# Design review: a minibinder against a bacterial methyltransferase domain

## The starting design

The target is a bacterial methyltransferase small domain-containing protein, possibly a single domain of it.

Target sequence: MGAAPHNRIHPHYGVFSPQRGEYVGLVAQALLPEPGDGQALCAFDIGTGTGVLSAVLARRGVAHVVATDLDPRALACALENLERLGVGGLADSPVQLLETSLFPPGLAHLIVCNPPWLPARPSSPIEHAVYDEGSAMLLGFLAGLAAHLAPLGEGWLIISDLAEHLGLRSRAELLDAIAAAGLVVRGRNDTKPVHGKAFDASDPLHAARAKEVTSLWRLAAAPVVH

Starting binder, 80 residues: SEELERLVELMEELSEAQNEASDYAEENAGSEDEEVLEEFDRLFAREMDALGAWLDYTSELEEAGFDGIPEVFKEFFFDN

Predicted starting complex, target first:
């Protein structure tokens, strides 16, 4: 017999809205960093949610993925999905889950994060994974990234410009946060919406979603200047 | 080729499943209705099955030495 479902917030809702599946394609296509010296590529998936990005990385041949989340309900969902996809749930599985705030201990050659894309929604408590109040997860990821990257490592920030179109965060604020964290942008891969819901004029977010671009930002530690 | 056409079909099926699950979640955001939660679970399970099928076939083609996969992904996801 399960718990009383009336009090349950399903973790899947928070991961998908307003985030569409375009981020899977971005992670499936981006050029993986090379660890050097024949080392196996190790990755972290920060705030894994459903575990989907970790699964994609494992299926691309990433040898070790540590997927973290603070929410044990998200980790239970992720475990189920990773088991279904054959990449998690065993001691020798490529994906290992860890309940922790943001970063696990150690270094990785690739660190990915798909934070909630909107900094606040003043009237709705019900999509916690959609909203990152005060940009706490985004800023925490940026602040910790350089210290957890292995040499030549790369961080992948998956985020859309929806907040920019809604006036909730400017492009300049995002770029300033990246620079303040001691990071440089190596590149950016963009994708456009591929679903019809973005064109529903009755949707309060319609105008912003019609213009939304989802991006994978390739971030590296800034060079040491002498 | 027939193999790359099948890959595109799997990518389309995945995209459709992702969109259906996402649309349902947006339309029912904040619901604690057990029927709504169960329907989303069904849609998400369908999405995970489509993801697995696409990843499995991609791995199969890579192991067989097909070299058109990056171009198919680029065309489908980035619309260049």
């Amino acid at each position: 017999m399960g718990a009383a479902p009336h009090n349950r917030i399903h973790p899947h809702y928070g991961v998908f809205s307003p985030q569409r599946g375009e981020y899977v394609g971005l992670v499936a296509q981006a050029l993986l960093p090379e660890p050097g010296d024949g080392q196996a590529l190790c990755a972290f998936d920060i705030g894994t949610g459903t575990g989907v990005l970790s699964a994609v990385l494992a299926r691309r041949g990433v040898a070790h993925v540590v997927a973290t989340d603070l929410d044990p309900r998200a980790l239970a969902c992720a475990l189920e999905n990773l088991e279904r996809l054959g990449v998690g749930g065993l001691a020798d599985s490529p994906v290992q889950l860890l309940e922790t705030s943001l970063f696990p201990p150690g270094l990785a050659h690739l660190i990915v994060c798909n934070p909630p894309w909107l900094p606040a929604r003043p009237s709705s408590p019900i999509e916690h994974a959609v909203y990152d109040e005060g940009s706490a997860m985004l800023l925490g990821f940026l602040a910790g990234l350089a210290a957890h990257l292995a040499p030549l490592g790369e961080g992948w920030l998956i985020i859309s410009d929806l907040a920019e179109h809604l006036g909730l965060r400017s492009r300049a604020e995002l770029l300033d946060a990246i620079a303040a964290a001691g990071l440089v942008v190596r590149g950016r891969n963009d994708t456009k919406p591929v679903h019809g819901k973005a064109f529903d004029a009755s949707d309060p977010l319609h105008a912003a979603r019609a213009k939304e671009v989802t991006s994978l930002w390739r971030l590296a530690a800034a060079p040491v200047v002498h | 080729s027939e193999e790359l056409e099948r890959l595109v079909e799997l990518m389309e099926e995945l995209s459709e499943a992702q969109n259906e699950a996402s649309d349902y979640a947006e339309e029912n955001a904040g619901s604690e209705d057990e029927e709504v939660l169960e329907e989303f679970d069904r849609l998400f399970a369908r999405e995970m099955d489509a993801l697995g099928a696409w990843l499995d076939y991609t791995s199969e083609l890579e192991e067989a030495g097909f070299d058109g996969i990056p171009e198919v992904f680029k065309e489908f996801f980035f619309d260049n």

All structures and binding effects described here are computed, not measured.

Binder helix 2 lays F40 and F44 against target H12 and F16, sets M48 and L51 on target V52, and pairs D49 and D56 with target R84 and R59. On helix 1, D23 and E26 form salt bridges with target R20 and R209. Helix 3 and the tail reach target Q29 and K192.

Each variant is made from the template, meaning the best design so far. Residues belong to the binder unless labelled as the target's.

## Across the three helices

With E34L and L51A, predicted association is strongly disfavored relative to the template, and no reliable binding mode emerges. E34 has no stable partner, whereas L51 rests on target V52 and L85. Alanine plausibly leaves a hydrophobic gap there, though the two mutations are not separated.

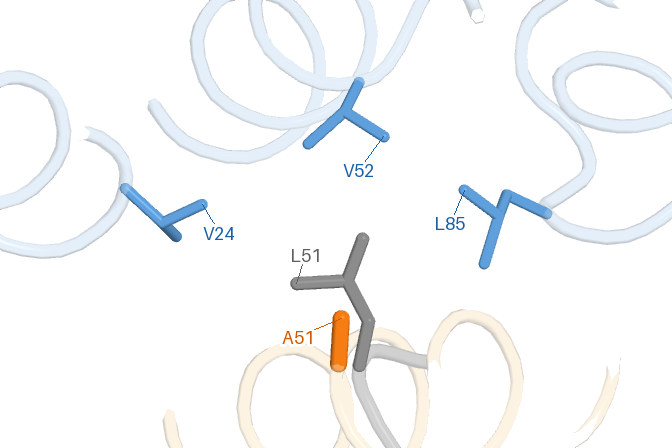
L51A overlaid on the earlier pose near target V24, V52 and L85, with the old side chain gray, the new one orange and target residues blue. The close-ups each come from a single predicted structure, whose polar contacts are dashed; a bond that most other predictions lack is treated as absent in the text.

The E26V, F73Y, K74E variant is predicted to bind far more loosely, again without a dependable placement. Valine cannot keep the salt bridge to target R209, but the two helix 3 mutations beside target Q29 could also contribute.

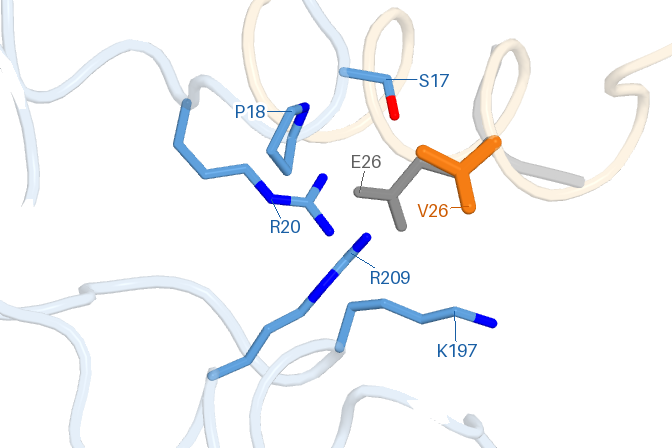
E26V overlaid on the earlier pose near target P18, R20 and R209.

In the model, S31Q and F40L leave binding no better or worse. Q31 gains a backbone hydrogen bond to target Y13. The smaller L40 keeps target Y13 but releases target H12 and F16, while F44 slips off target T50 and N81. Gains and losses may cancel, and the template stands.

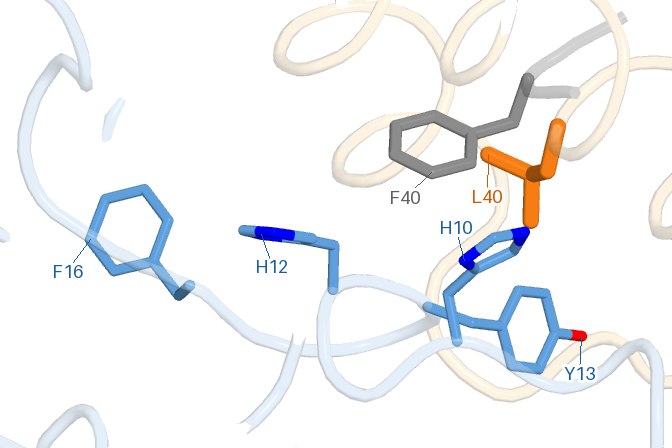
F40L beside target H12, Y13 and F16.

A45D, F73M and D79S seem to help predicted binding and enter the template. On helix 2, D45 turns a glancing contact with target R84 into a salt bridge. M73 lies against target A28 and Q29, while S79 gives up the tail's salt bridge to target K192. The new charge pair is a plausible cause, but is not isolated.

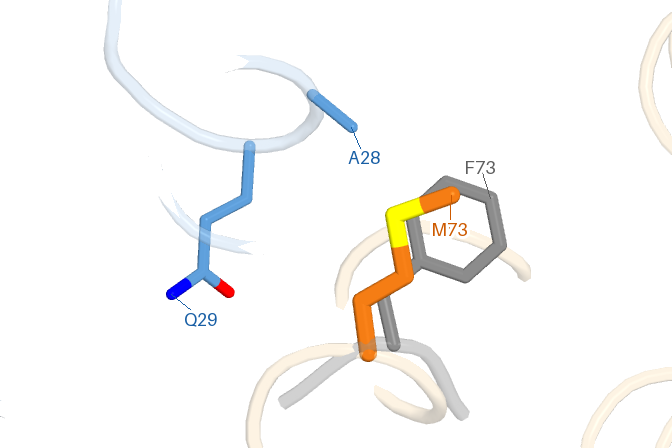
F73M beside target A28 and Q29.

## The middle of helix 1 and the length of helix 2

For the binder carrying S22I and E47I, modelled association is strongly disfavored, with no trustworthy pose. In the template, S22 hydrogen-bonds to the backbone of target Q19, while E47 has no lasting contact. A branched isoleucine at position 22 lacks the hydroxyl and may crowd that target loop.

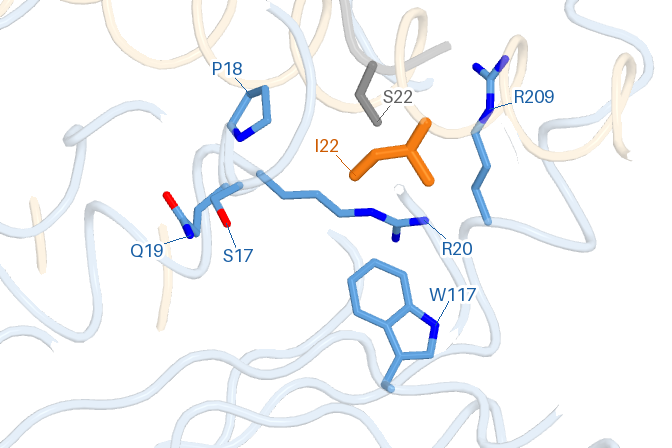
S22I near target P18, Q19 and R20.

With Q18H and S59E, the binder is predicted to bind far more tightly, and both mutations are kept. Where Q18 meets only target G21, the histidine ring also covers target F16, Q19 and R20. E59 adds a salt bridge to target R59, which serine only grazes. Broader packing and charge pairing may both contribute.

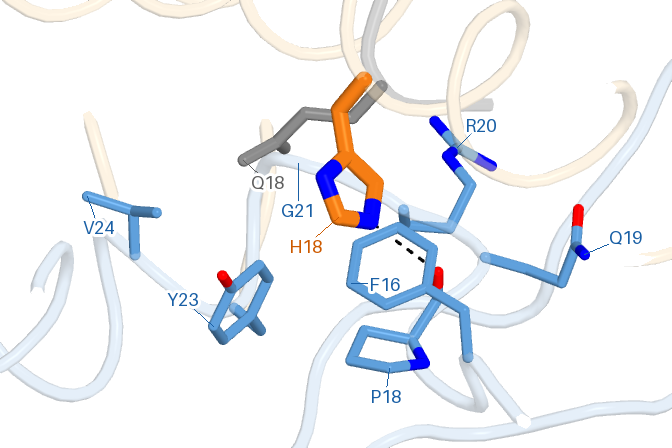
Q18H against target F16, Q19, R20 and G21.

S15V and E47F appear to make the modelled binder better at binding, and they join the template. V15 stays against target E22 without serine's hydrogen bond. F47 replaces an unengaged acid with a ring on target V52, a reasonable match for that nonpolar patch. H18 also gains hydrogen bonds to target Y23 and the target G21 backbone.

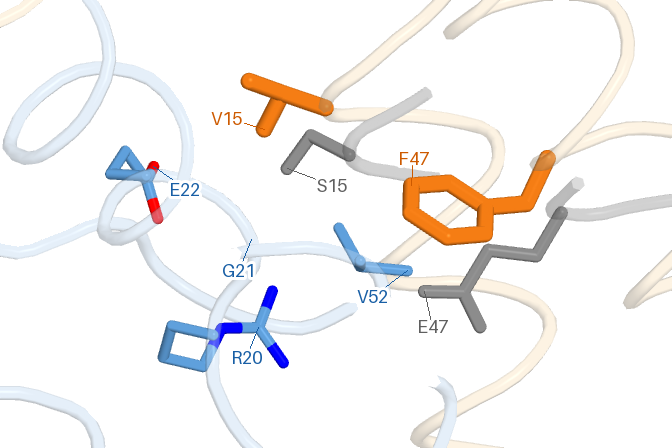
S15V and E47F with target G21, E22 and V52.

E27L and D45N seem neutral for predicted binding and are not adopted. Position 27 stays peripheral. N45 replaces the salt bridge to target R84 with a hydrogen bond, suggesting that a neutral polar partner can suffice here.

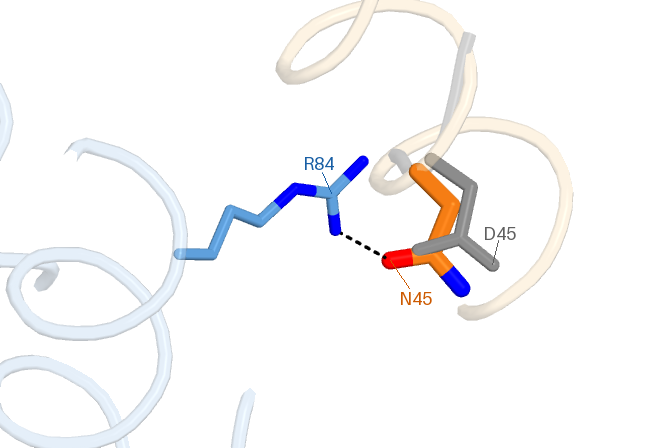
D45N beside target R84.

Computed association is strongly disfavored for F44T, E59Y and N80D. T44 hydrogen-bonds to target H12 but falls short of target T50 and N81, which phenylalanine reaches. Y59 loses the salt bridge to target R59, and D45 loses its own to target R84. Position 80 stays unengaged. Lost bulk and lost charge pairs are both likely costs.

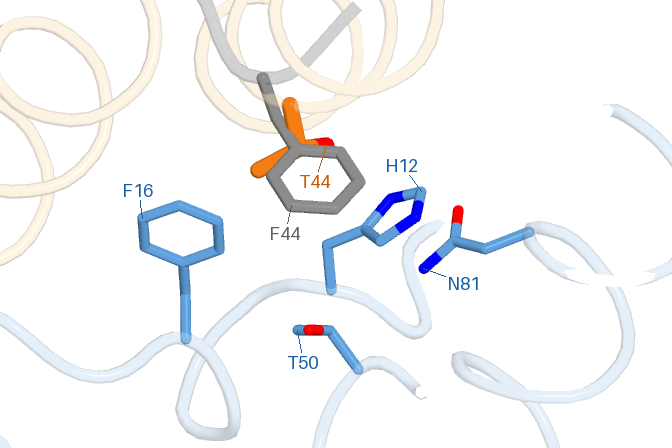
F44T among target H12, F16, T50 and N81.

The L55W, D56E variant is expected to bind more loosely. Tryptophan adds contacts with target A28 and V56, but L51 leaves target V52 and L85, perhaps displaced by the larger ring. E56 keeps the negative charge yet loses the salt bridge to target R59, so geometry seems to matter too.

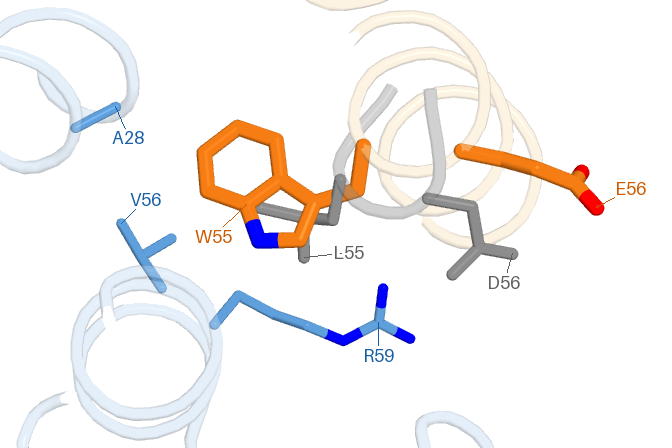
L55W and D56E near target A28, V56 and R59.

## Around target Y13, F16 and Q29

In the model, A17S, A25Y, P70D and K74R improve binding, and all are carried forward. Near the end of helix 1, Y25 spreads over target Y13, F16, P18, E127 and A129, where alanine hardly makes contact. On helix 3, R74 hydrogen-bonds to the side chain and backbone of target Q29. S17 and D70 make little or no contact, so Y25 and R74 are the likelier contributors.

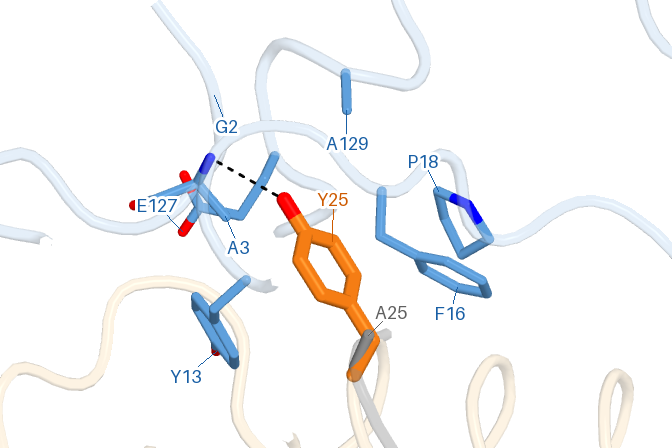
A25Y among target Y13, F16, P18, E127 and A129.

Y25V, E26D and D49L look neutral for predicted binding, leaving the template unchanged. V25 retains target Y13 and P18, and D26 still pairs with target R209. L49 gives up a salt bridge to target R84. Neither that bridge nor the full tyrosine footprint seems essential, although new packing by A21 and V36 may compensate.

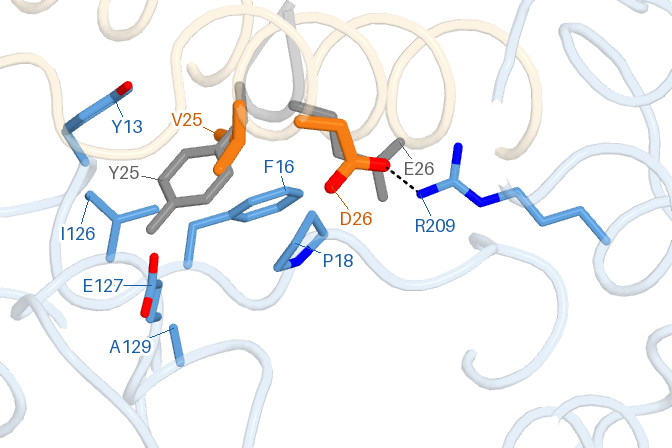
Y25V and E26D near target Y13, P18 and R209.

With L14W, F44I, D56A and F76W, predicted association is heavily disfavored. Like threonine, I44 misses target T50 and N81, and A56 cannot pair with target R59. W14 stays on target V24, while W76 finds no partner. Once again a smaller residue 44 coincides with a lost bridge to target R59, so their effects remain entangled.

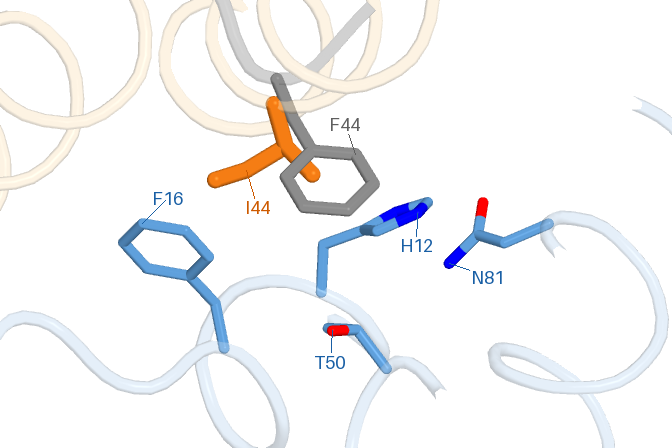
F44I among target H12, F16, T50 and N81.

The A29E, L37I, D41E, W54F variant is modelled to bind much like the template and is set aside. The longer E41 trades target H10 for hydrogen bonds with target H12 and Y13. I37 loses target H10, E29 loses target E127, and F54 keeps target A28. This edge seems to accept alternative arrangements.

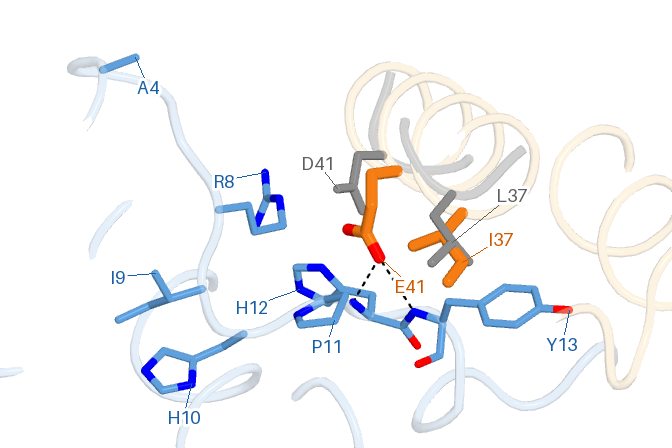
D41E and L37I along target H10, H12 and Y13.

A21R, Y25F, E32K and L51I leave the modelled binder far worse at binding. F25 holds none of tyrosine's contacts, and H18 and S22 lose hydrogen bonds. I51 keeps leucine's partners, and K32 stays unengaged. Since valine is tolerated at position 25, the missing hydroxyl is an incomplete explanation. The bulky R21, which only brushes target T50, may unseat helix 1.

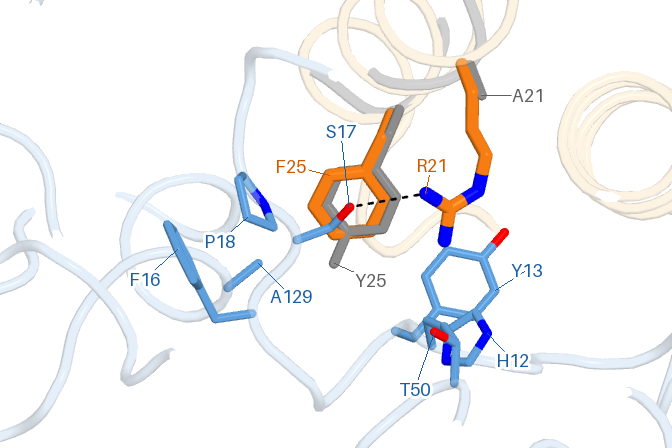
Y25F and A21R near target Y13, F16, P18 and T50.

## Helix 1, its adjoining loop and position 74

N19Y and R74L seem to hurt predicted binding. Y19 leaves target R20 and G21 for target H195 and K197, and D23 loses its salt bridge to target R20. Leucine cannot reproduce arginine's hydrogen bonds to target Q29. The new packing apparently fails to repay these polar losses.

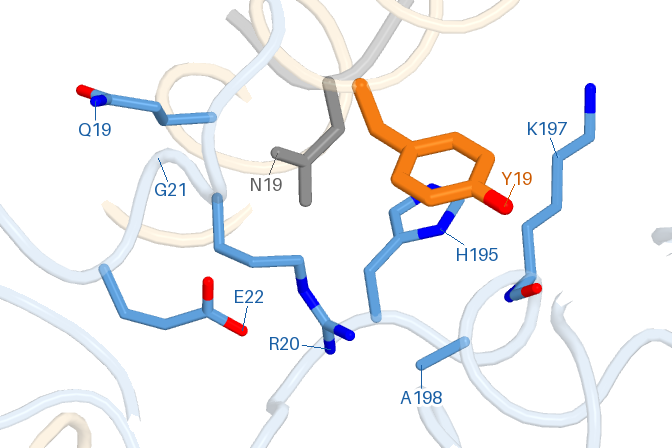
N19Y near target R20, G21, H195 and K197.

For V36T, F47M and R74M, computed association is strongly disfavored. Residue 47 moves from target V52 to target P18, and M74 touches target Q29 without hydrogen bonding. T36 loses only a marginal contact. Both methionines are plausible causes, and H18 also loses part of its hold.

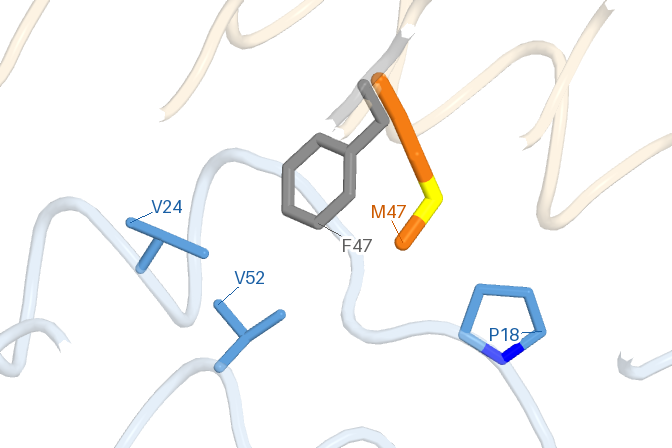
F47M near target P18, V24 and V52.

With N28S and E32T, the binder is predicted to bind about as well as the template, which is retained. S28 still hydrogen-bonds to target Y13, now through its side chain instead of its backbone. Loop position 32 has no stable contact either way.

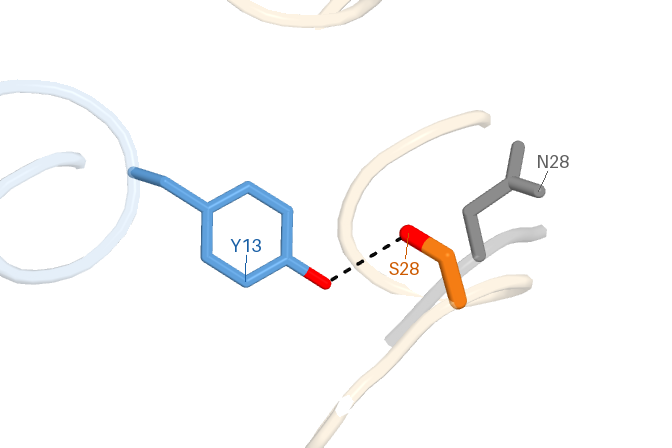
N28S beside target Y13.

## The whole interface

The best design is the template formed by adding A17S, A25Y, P70D and K74R to the earlier S15V, Q18H, A45D, E47F, S59E, F73M and D79S. It is predicted to bind far better than the start, with a confidently modelled interface.

Final sequence: SEELERLVELMEELVESHNEASDYYEENAGSEDEEVLEEFDRLFDRFMDALGAWLDYTEELEEAGFDGIDEVMREFFFSN

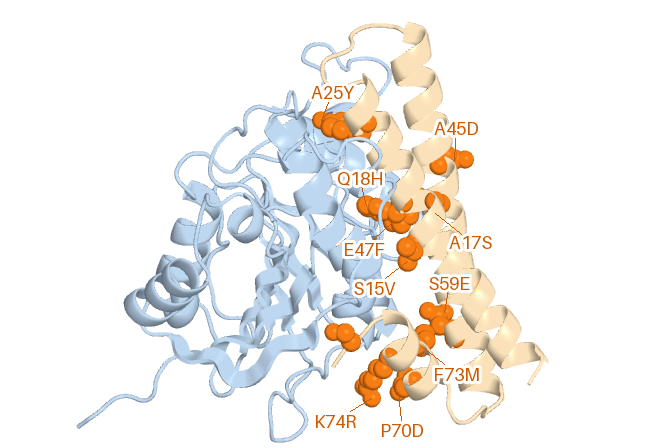
The final complex, with the target pale blue, the binder pale orange and side chains that differ from the start as orange spheres.

The predictions favor a hydrophobic face on helix 2, with F44 against target H12, F16, T50 and N81, and F47 and L51 on target V52. Beside it, they favor the acids D56 and E59 facing target R59, and an acid or amide at position 45 facing target R84.

On helix 1, they favor H18, N19 and a small polar S22 along the target loop from F16 to G21, tyrosine or valine at position 25, and an acid at position 26 for target R209. On helix 3, they favor R74 hydrogen-bonding to target Q29. Positions 28, 37, 40, 41 and 49 appear more forgiving.

The predictions disfavor variants that shrink residue 44 or 51, add bulk at 19, 21, 22 or 55, or remove the polar partners of target R59, R209 and Q29. Because every variant combines mutations, each single-position preference remains an inference.